# Editing a nanobody against Golgi SNAP receptor complex member 1

The target was Golgi SNAP receptor complex member 1 from Pentapetalae, a plant SNARE protein involved in vesicle fusion. The sequence used may represent only one domain of it.

Target sequence: MEVSSSWDALRKQARKLEAQLDEQMNSYRKVVSTKVSTKSDTTETDLESGIDQLLKQLQQLNSQMQAWVSSGGSEMVSHTLTRHQEILQDLTQVLWVLNQ

The binder was a nanobody (VHH) of 125 residues.

Starting design: QVQLQESGGGLVQAGGSLRLSCAASGRTDSINAMGWFRKAPGKEREFVAAIHLLVDTTYYADSVKGRFAFSRDNAKNTVYLQMNSLKPEDTAVYYCVADTSYIRVSPRAESWDYWGQGTQVTVSS

Co-folded model of the target and the binder:
């Protein structure tokens, strides 16, 4: 069935974005942790913009996976989607903590 | 490019409730976060609540946690702050805020680019 290969493509894309986002988040943590009371620098701004774009792309992919699941996905596929949604939520909470 | 309009403030007795509304207009498709701050006389602006519109995650200041609830209505580009069990120390001008970045969502007032005019909430003892 063409439906399962389409799901696999969406899931692969999500994992790739999650890995890229994890790398960018690690870089961002380092920049923020070494910064002491200074305003901006170009490296921090570039990382913020890149992370912002990756978050939007990942949310869009999760929404596409949700639409797929809603149209007739199995319980196994639904649990996989829930895991991706939790990862995105965890990343946004890490960002909240980092900007305190 | 983004305008915010608050409503729903007023006078209420301690223990009472109010619901604040904030309607966004203009380039609302660029808004990625919304929130509420408050300013009491003699105090600096204080974070109250925020929502990441990416995943609808909400954050609350410890002083309002369990008493205030943030919600939104996508059809009207409107967010709400339900304020229950109000105390005299909740008296302040409440400001709706918005920003175009998920990363800049924080309890610091300087992180938010767009501010409404504010609505007065007064809680009498």
């Amino acid at each position: 069935m063409e439906v399962s290969s389409s799901w696999d493509a969406l899931r692969k894309q999500a994992r790739k974005l999650e890995a890229q986002l994890d790398e960018q988040m690690n870089s961002y943590r380092k920049v923020v942790s070494t910064k002491v009371s200074t305003k901006s620098d170009t490296t921090e701004t570039d990382l913020e913009s890149g992370i912002d774009q990756l978050l939007k792309q990942l949310q869009q992919l999760n929404s596409q996976m949700q639409a797929w699941v809603s149209s007739g996905g199995s319980e196994m596929v639904s649990h996989t989607l829930t895991r991706h949604q939790e990862i995105l939520q965890d990343l946004t909470q890490v960002l909240w903590v980092l900007n305190q | 490019q983004v305008q915010l309009q608050e409503s729903g403030g007023g006078l209420v007795q301690a223990g009472g409730s109010l619901r604040l509304s904030c309607a966004a207009s203009g380039r609302t498709d660029s808004i990625n976060a919304m929130g509420w701050f408050r300013k009491a006389p003699g105090k600096e602006r204080e974070f109250v609540a925020a929502i990441h519109l990416l995943v609808d995650t909400t954050y609350y200041a410890d002083s309002v946690k369990g008493r205030f609830a943030f919600s939104r209505d996508n059809a009207k580009n409107t967010v709400y702050l339900q304020m229950n069990s109000l105390k005299p120390e909740d008296t302040a001008v409440y400001y709706c805020v918005a920003d175009t970045s998920y990363i800049r969502v924080s309890p610091r007032a300087e992180s938010w680019d767009y501010w409404g005019q504010g609505t007065q909430v007064t809680v009498s003892s």

The site was almost entirely helical. One stretch of the target supplied acidic E44, E48 and D52, followed by L55, K56 and Q59. Another ran from L88 to Q100 and included Q89, T92, Q93, W96 and N99, while Y28 lay earlier in the chain. Numbering is sequential along each chain and follows no antibody scheme.

Every reported effect rests on a modelled interface, so structures and outcomes alike were computed, not measured. Each candidate was made from the running best and compared with it.

## Y102→R

In the binder's CDR3, Y102 lay against target L55 and K56, and its backbone hydrogen-bonded to target D52. Checked in silico, Y102→R looked like a downgrade. No reliable pose emerged, so the new contacts were unknown. Arginine could in principle pair with D52, but it may have been unwelcome beside positively charged K56. The starting design remained the running best.

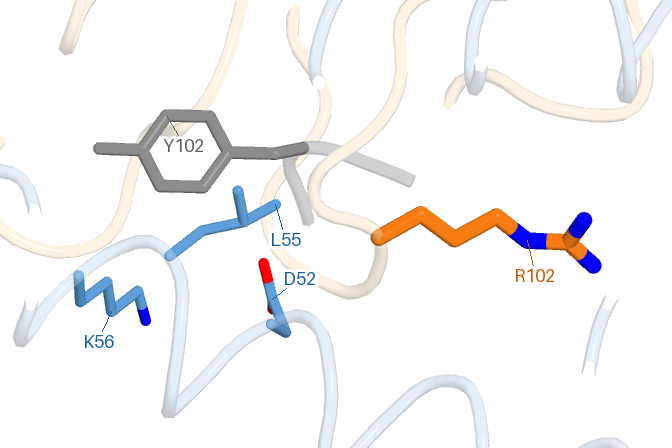
Y102→R overlaid on the earlier pose near target D52, L55 and K56, with the old side chain gray, the new one orange and target residues blue. Throughout, dashed lines are the polar contacts of just the one model drawn; the text follows the consensus of the predictions, so the two can differ.

## T100→V

Binder T100, also in CDR3, only grazed target K56. Introduced into the binder, T100→V gave a lower predicted affinity and an uncertain pose. Valine is about the size of threonine but lacks its hydroxyl, which may have helped shape the loop. So faint a contact could not explain the result, and the edit was dropped.

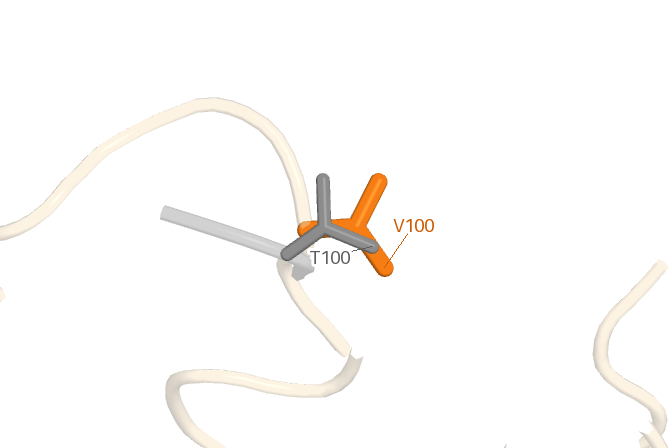
T100→V overlaid on the earlier pose, with no target residue near enough to draw.

## Y59→R

In CDR2, binder Y59 rested against target W96. With Y59→R in place, predicted binding fell, and the complex could not be placed with confidence. A flexible, charged chain was probably a poor substitute for a flat ring against the tryptophan. The tyrosine stayed.

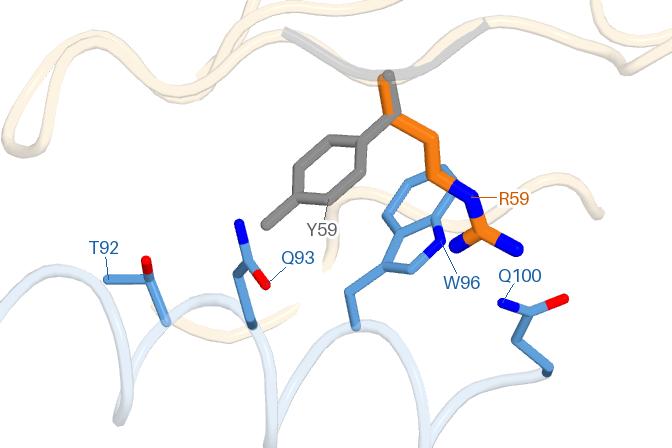
Y59→R overlaid on the earlier pose among target T92, Q93, W96 and Q100.

## I103→V

Binder I103 in CDR3 reached target Y28, E48, I51, D52 and L95, with a backbone hydrogen bond to target N99. Checked in silico, I103→V looked like a large upgrade. Valine kept all of these partners, so the contacts alone did not explain the gain. Being one carbon smaller, it may have fitted between the helices with less crowding. This candidate became the running best.

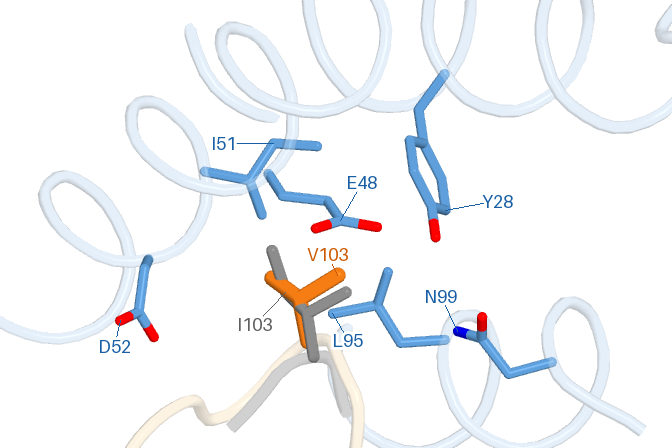
I103→V among target Y28, E48, I51, D52, L95 and N99.

## Y102→T

Binder Y102 still touched target L55 and K56 and made its backbone bond to target D52. Introduced into the binder, Y102→T improved the predicted affinity. Threonine gave up L55, but it kept K56 and the backbone bond and added a side-chain hydrogen bond to D52. A compact residue offering both a hydroxyl and a methyl group seemed to suit this spot between an acid and a lysine. The edit joined V103 in the running best.

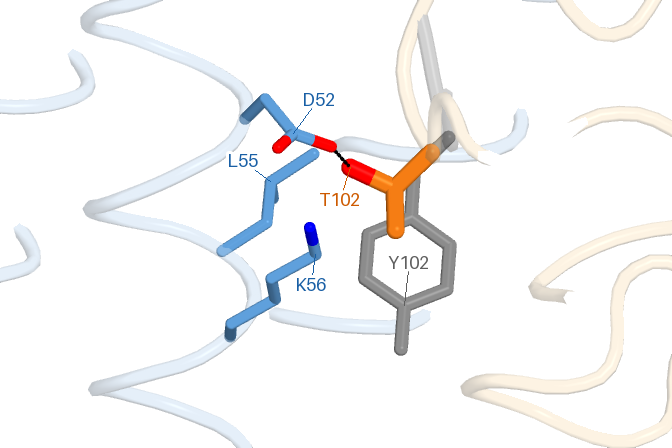
Y102→T beside target D52, L55 and K56.

## R108→F

Binder R108 in CDR3 was by now only brushing target N99 and Q100. With R108→F in place, predicted binding fell sharply and no dependable pose was found. Those light contacts did not account for so large a loss. The positive charge may have mattered near the target's acidic stretch, although this was not shown. The arginine was retained.

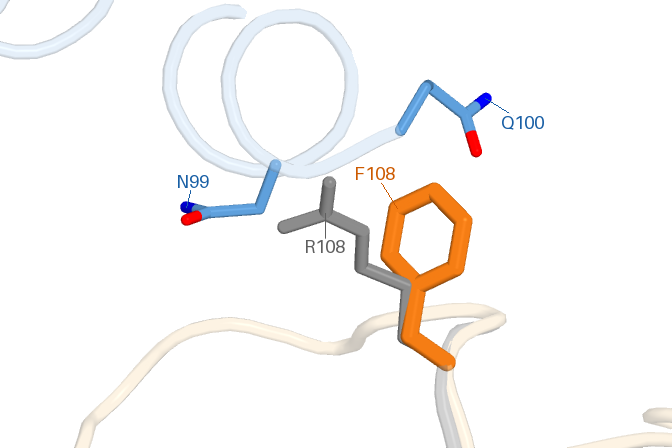
R108→F overlaid on the earlier pose near target N99 and Q100.

## S106→Y

Binder S106 in CDR3 sat against target N99 and hydrogen-bonded to its backbone. Checked in silico, S106→Y looked like a major downgrade, with no trustworthy pose. A short serine can bond to a backbone at close range, whereas tyrosine holds its hydroxyl at the far end of a ring and probably lacked room. The edit was discarded.

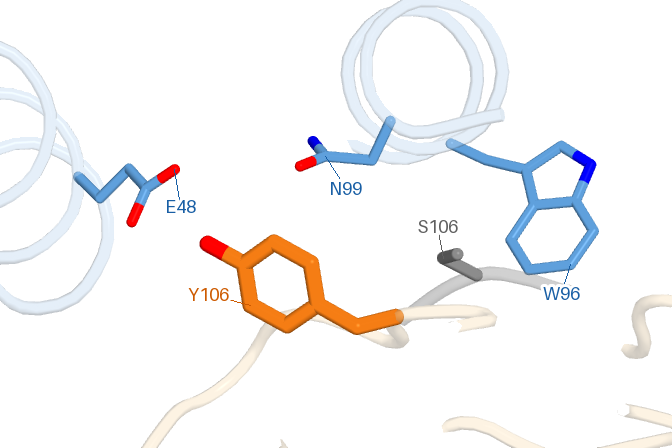
S106→Y near target E48, W96 and N99.

## T102→R, R104→Y and P107→S

In the binder's CDR3, T102 bonded to target D52 and touched K56, R104 lay against target E48, and P107 met target W96 and Q100. Introduced together, T102→R, R104→Y and P107→S severely compromised the predicted affinity, leaving the pose unresolved. The set removed a hydroxyl near D52, a positive charge near E48 and a rigid ring near W96. Any of these could have contributed, and none of the edits was kept.

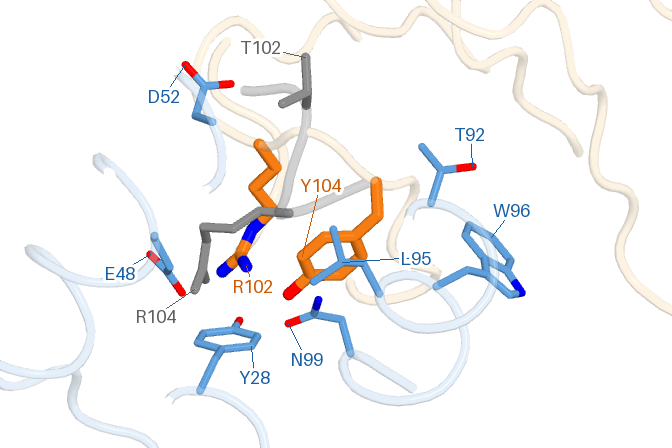
R104→Y and T102→R overlaid on the earlier pose, with target Y28, E48, D52, T92, L95, W96 and N99.

## V55→Q

Binder V55 in CDR2 was in contact with target L88 and T92. With V55→Q in place, predicted binding dropped steeply. Glutamine only skimmed target Q59, L88, Q89 and T92. Elsewhere, binder L54 left target L55, binder Y59 lost its hydrogen bond to target Q93, and binder T102 left target K56. With its neighbours as they were, the longer polar side chain apparently could not settle. The running best did not change.

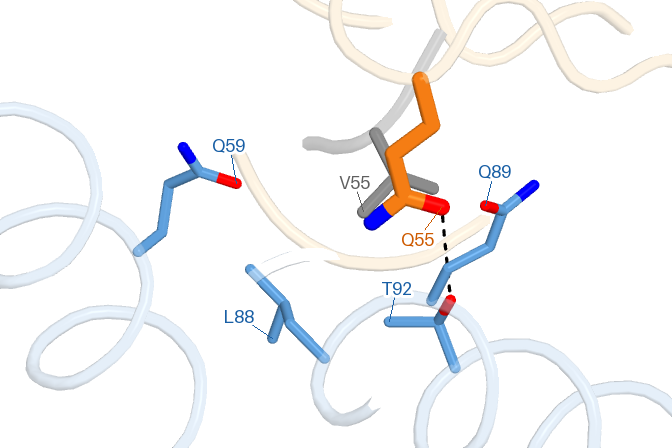
V55→Q near target Q59, L88, Q89 and T92.

## Y59→F, T102→I and R108→K

Binder Y59 bonded to target Q93 and rested on W96, binder T102 engaged target D52 and K56, and binder R108 lightly touched target N99 and Q100. Checked in silico, Y59→F with T102→I and R108→K looked like a large downgrade.

F59 lay against Q93 and W96, I102 kept the backbone bond to D52 and touched target L55, and K108 remained peripheral. Binder A50 gained contact with W96, and binder S101 and V103 gained bonds to D52. However, binder T57 lost its bond to target Q89 and binder R104 left target E48. Removing two hydrogen-bonding hydroxyls was a plausible cause, but no edit could be singled out. The set was rejected.

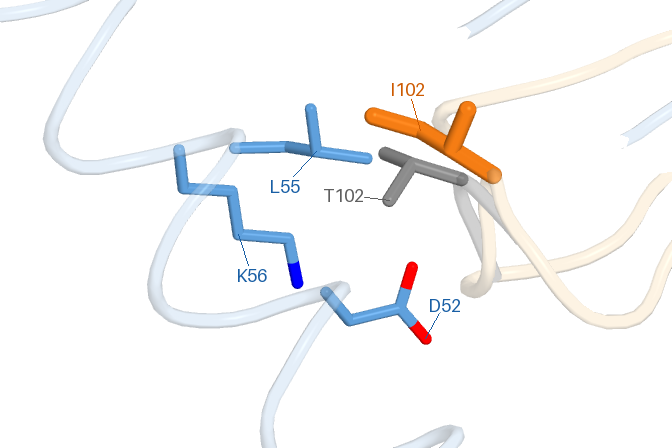
T102→I beside target D52, L55 and K56.

## T57→N, R104→N and S106→Q

Binder T57 in CDR2 hydrogen-bonded to target Q89, binder R104 touched target E48, and binder S106 bonded to the backbone of target N99. Introduced into the binder, T57→N, R104→N and S106→Q gave a much weaker predicted affinity and no convincing pose. Amides can form hydrogen bonds, but they differ in reach from short hydroxyl groups and lack arginine's charge. The blame could not be divided, and all three were dropped.

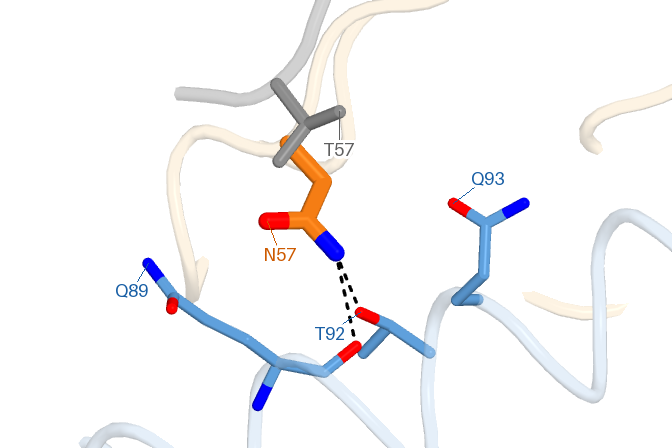
T57→N near target Q89, T92 and Q93.

## T102→S

Binder T102 held target D52 through both backbone and side chain, and also touched target K56. With T102→S in place, predicted binding fell a long way. Serine preserved both bonds to D52 but lost K56, and the bond from binder Y59 to target Q93 disappeared. A hydroxyl alone was evidently not enough. Threonine's methyl branch probably added packing or steadied the loop, and T102 stayed.

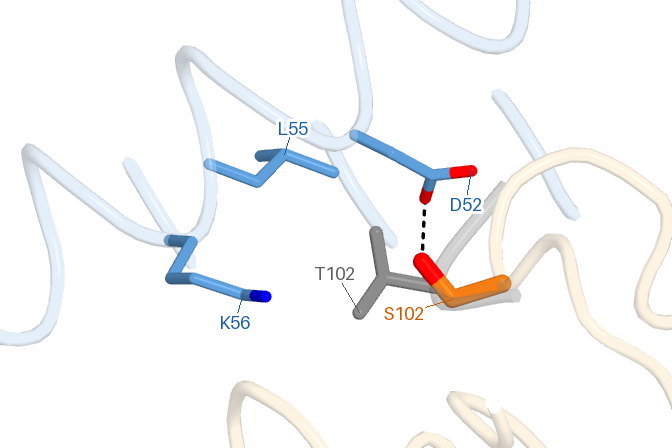
T102→S beside target D52, L55 and K56.

## H52→N, L54→A and V55→Q

In the binder's CDR2, H52 touched target T92, L54 touched target L55 and Q59, and V55 touched target L88 and T92. Checked in silico, H52→N with L54→A and V55→Q looked like an upgrade.

The pose shifted. N52 had no lasting target contact and A54 scarcely reached target Q59, while binder Q55 lay against target Q89 and hydrogen-bonded to T92. In CDR3, the S101 backbone bonded to target K56 and V103 met target L55. Binder T102 traded its hydrogen bonds to target D52 for packing, and binder T57 lost its bond to Q89.

Since V55→Q alone had been strongly unfavorable, the smaller neighbours may have made room for glutamine or allowed the binder to reseat. All three edits were carried into the running best.

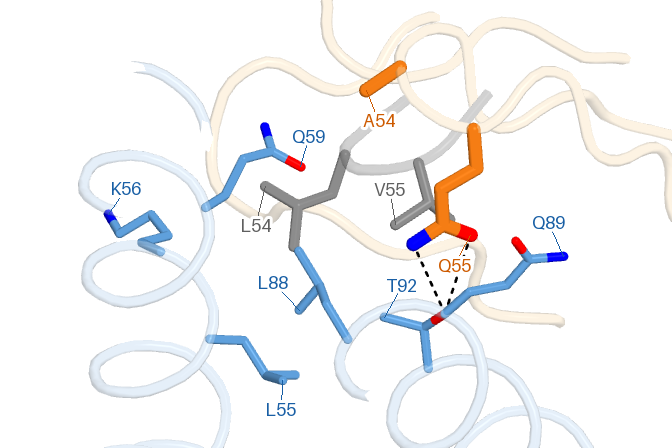
V55→Q and L54→A with target L55, K56, Q59, L88, Q89 and T92.

## P107→Y

In the shifted pose, binder P107 nestled against target W96 and N99. Introduced into the binder, P107→Y reduced the predicted affinity. Tyrosine kept W96 but touched target Q100 in place of N99, and binder R108 lost N99 too. Proline's compact ring and restricted backbone may have held this part of CDR3 in position. The proline was kept.

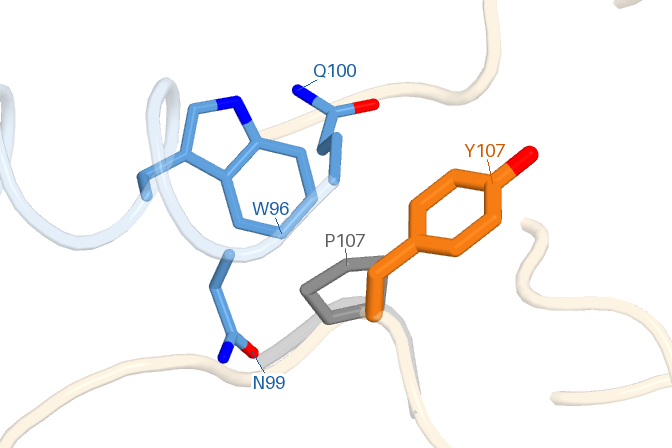
P107→Y beside target W96, N99 and Q100.

## N32→I, T57→S and T102→I

Binder N32 in CDR1 grazed target Q59, binder T57 lay against target Q89, and binder T102 against target D52. With N32→I, T57→S and T102→I in place, predicted binding fell heavily. Neither I32 nor S57 held a steady contact, while I102 touched target L55 and made a backbone bond to D52. Binder S101 lost its bond to target K56, and binder R108 left target N99. These scattered losses suggested a looser fit, though no single edit was isolated. None was retained.

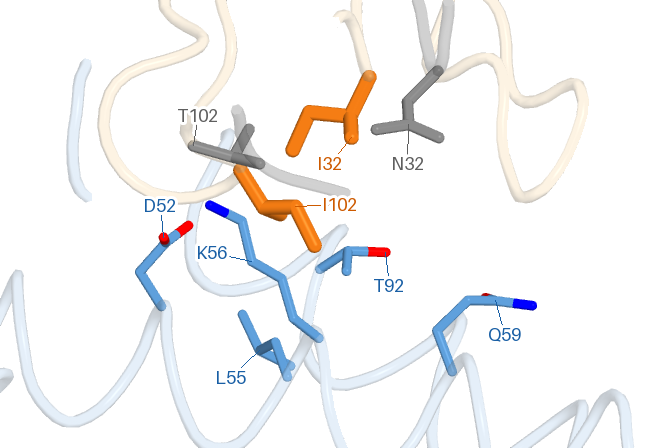
T102→I and N32→I with target D52, L55, K56, Q59 and T92.

## V105→L

Binder V105 in CDR3 pressed against target W96. Checked in silico, V105→L looked like a severe downgrade. Leucine still met W96, but binder S101 lost its bond to target K56, binder R104 left target T92, and binder R108 lost a salt bridge to target E44. The longer side chain probably nudged the loop away from its other partners. The edit was not kept.

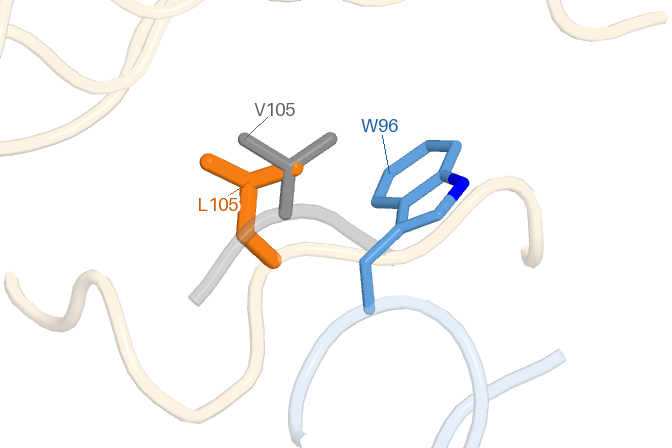
V105→L beside target W96, with the old binder overlaid on the new pose.

## The resulting design

The overall best carried H52→N, L54→A, V55→Q, Y102→T and I103→V. It was predicted to bind far better than the starting design, with a confidently modelled interface.

Final design: QVQLQESGGGLVQAGGSLRLSCAASGRTDSINAMGWFRKAPGKEREFVAAINLAQDTTYYADSVKGRFAFSRDNAKNTVYLQMNSLKPEDTAVYYCVADTSTVRVSPRAESWDYWGQGTQVTVSS

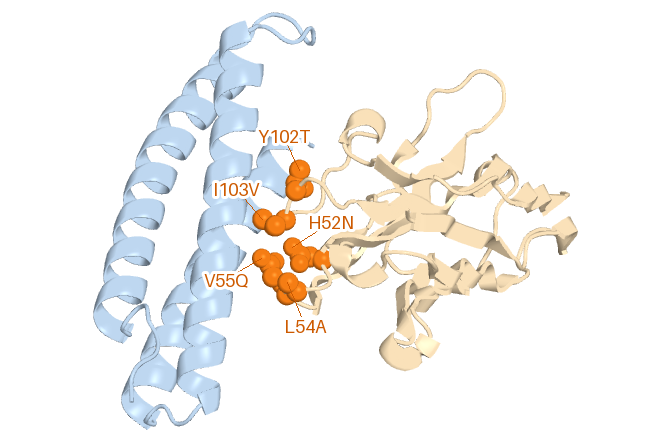
The whole final complex, with the target pale blue, the binder pale orange and side chains that differ from the start as orange spheres.

## What this target wants from a binder

The predictions favored a close-fitting cluster around target W96, built from binder framework F47, Y59, V105 and P107. Rings and a compact hydrophobic residue suited it, whereas arginine at 59, leucine at 105 and tyrosine at 107 each lowered predicted binding.

The target's acidic stretch was matched by positive charge. In the final model, binder R104 formed salt bridges with target E48 and D52, touched T92 and L95, and hydrogen-bonded to N99. Binder R108 paired with target E44 and E48. Every candidate that replaced either arginine fared worse, although only R108→F was tested alone.

Elsewhere in CDR3, the predictions favored small side chains: threonine at 102 against target D52, valine at 103 against target L55, K56 and Q59, and the original T100 and S106. Size was not the whole story, since serine at 102 and valine at 100 were both unfavorable.

In CDR2, the favored arrangement placed binder Q55 and T57 against target Q89, with hydrogen bonds from Q55 to target T92 and from Y59 to target Q93. Glutamine at 55 was favored only alongside N52 and A54. The predictions argued against using it alone, adding bulk to CDR3, or replacing the residues that faced the target's acids with uncharged or purely hydrophobic ones in place of the arginines and T102.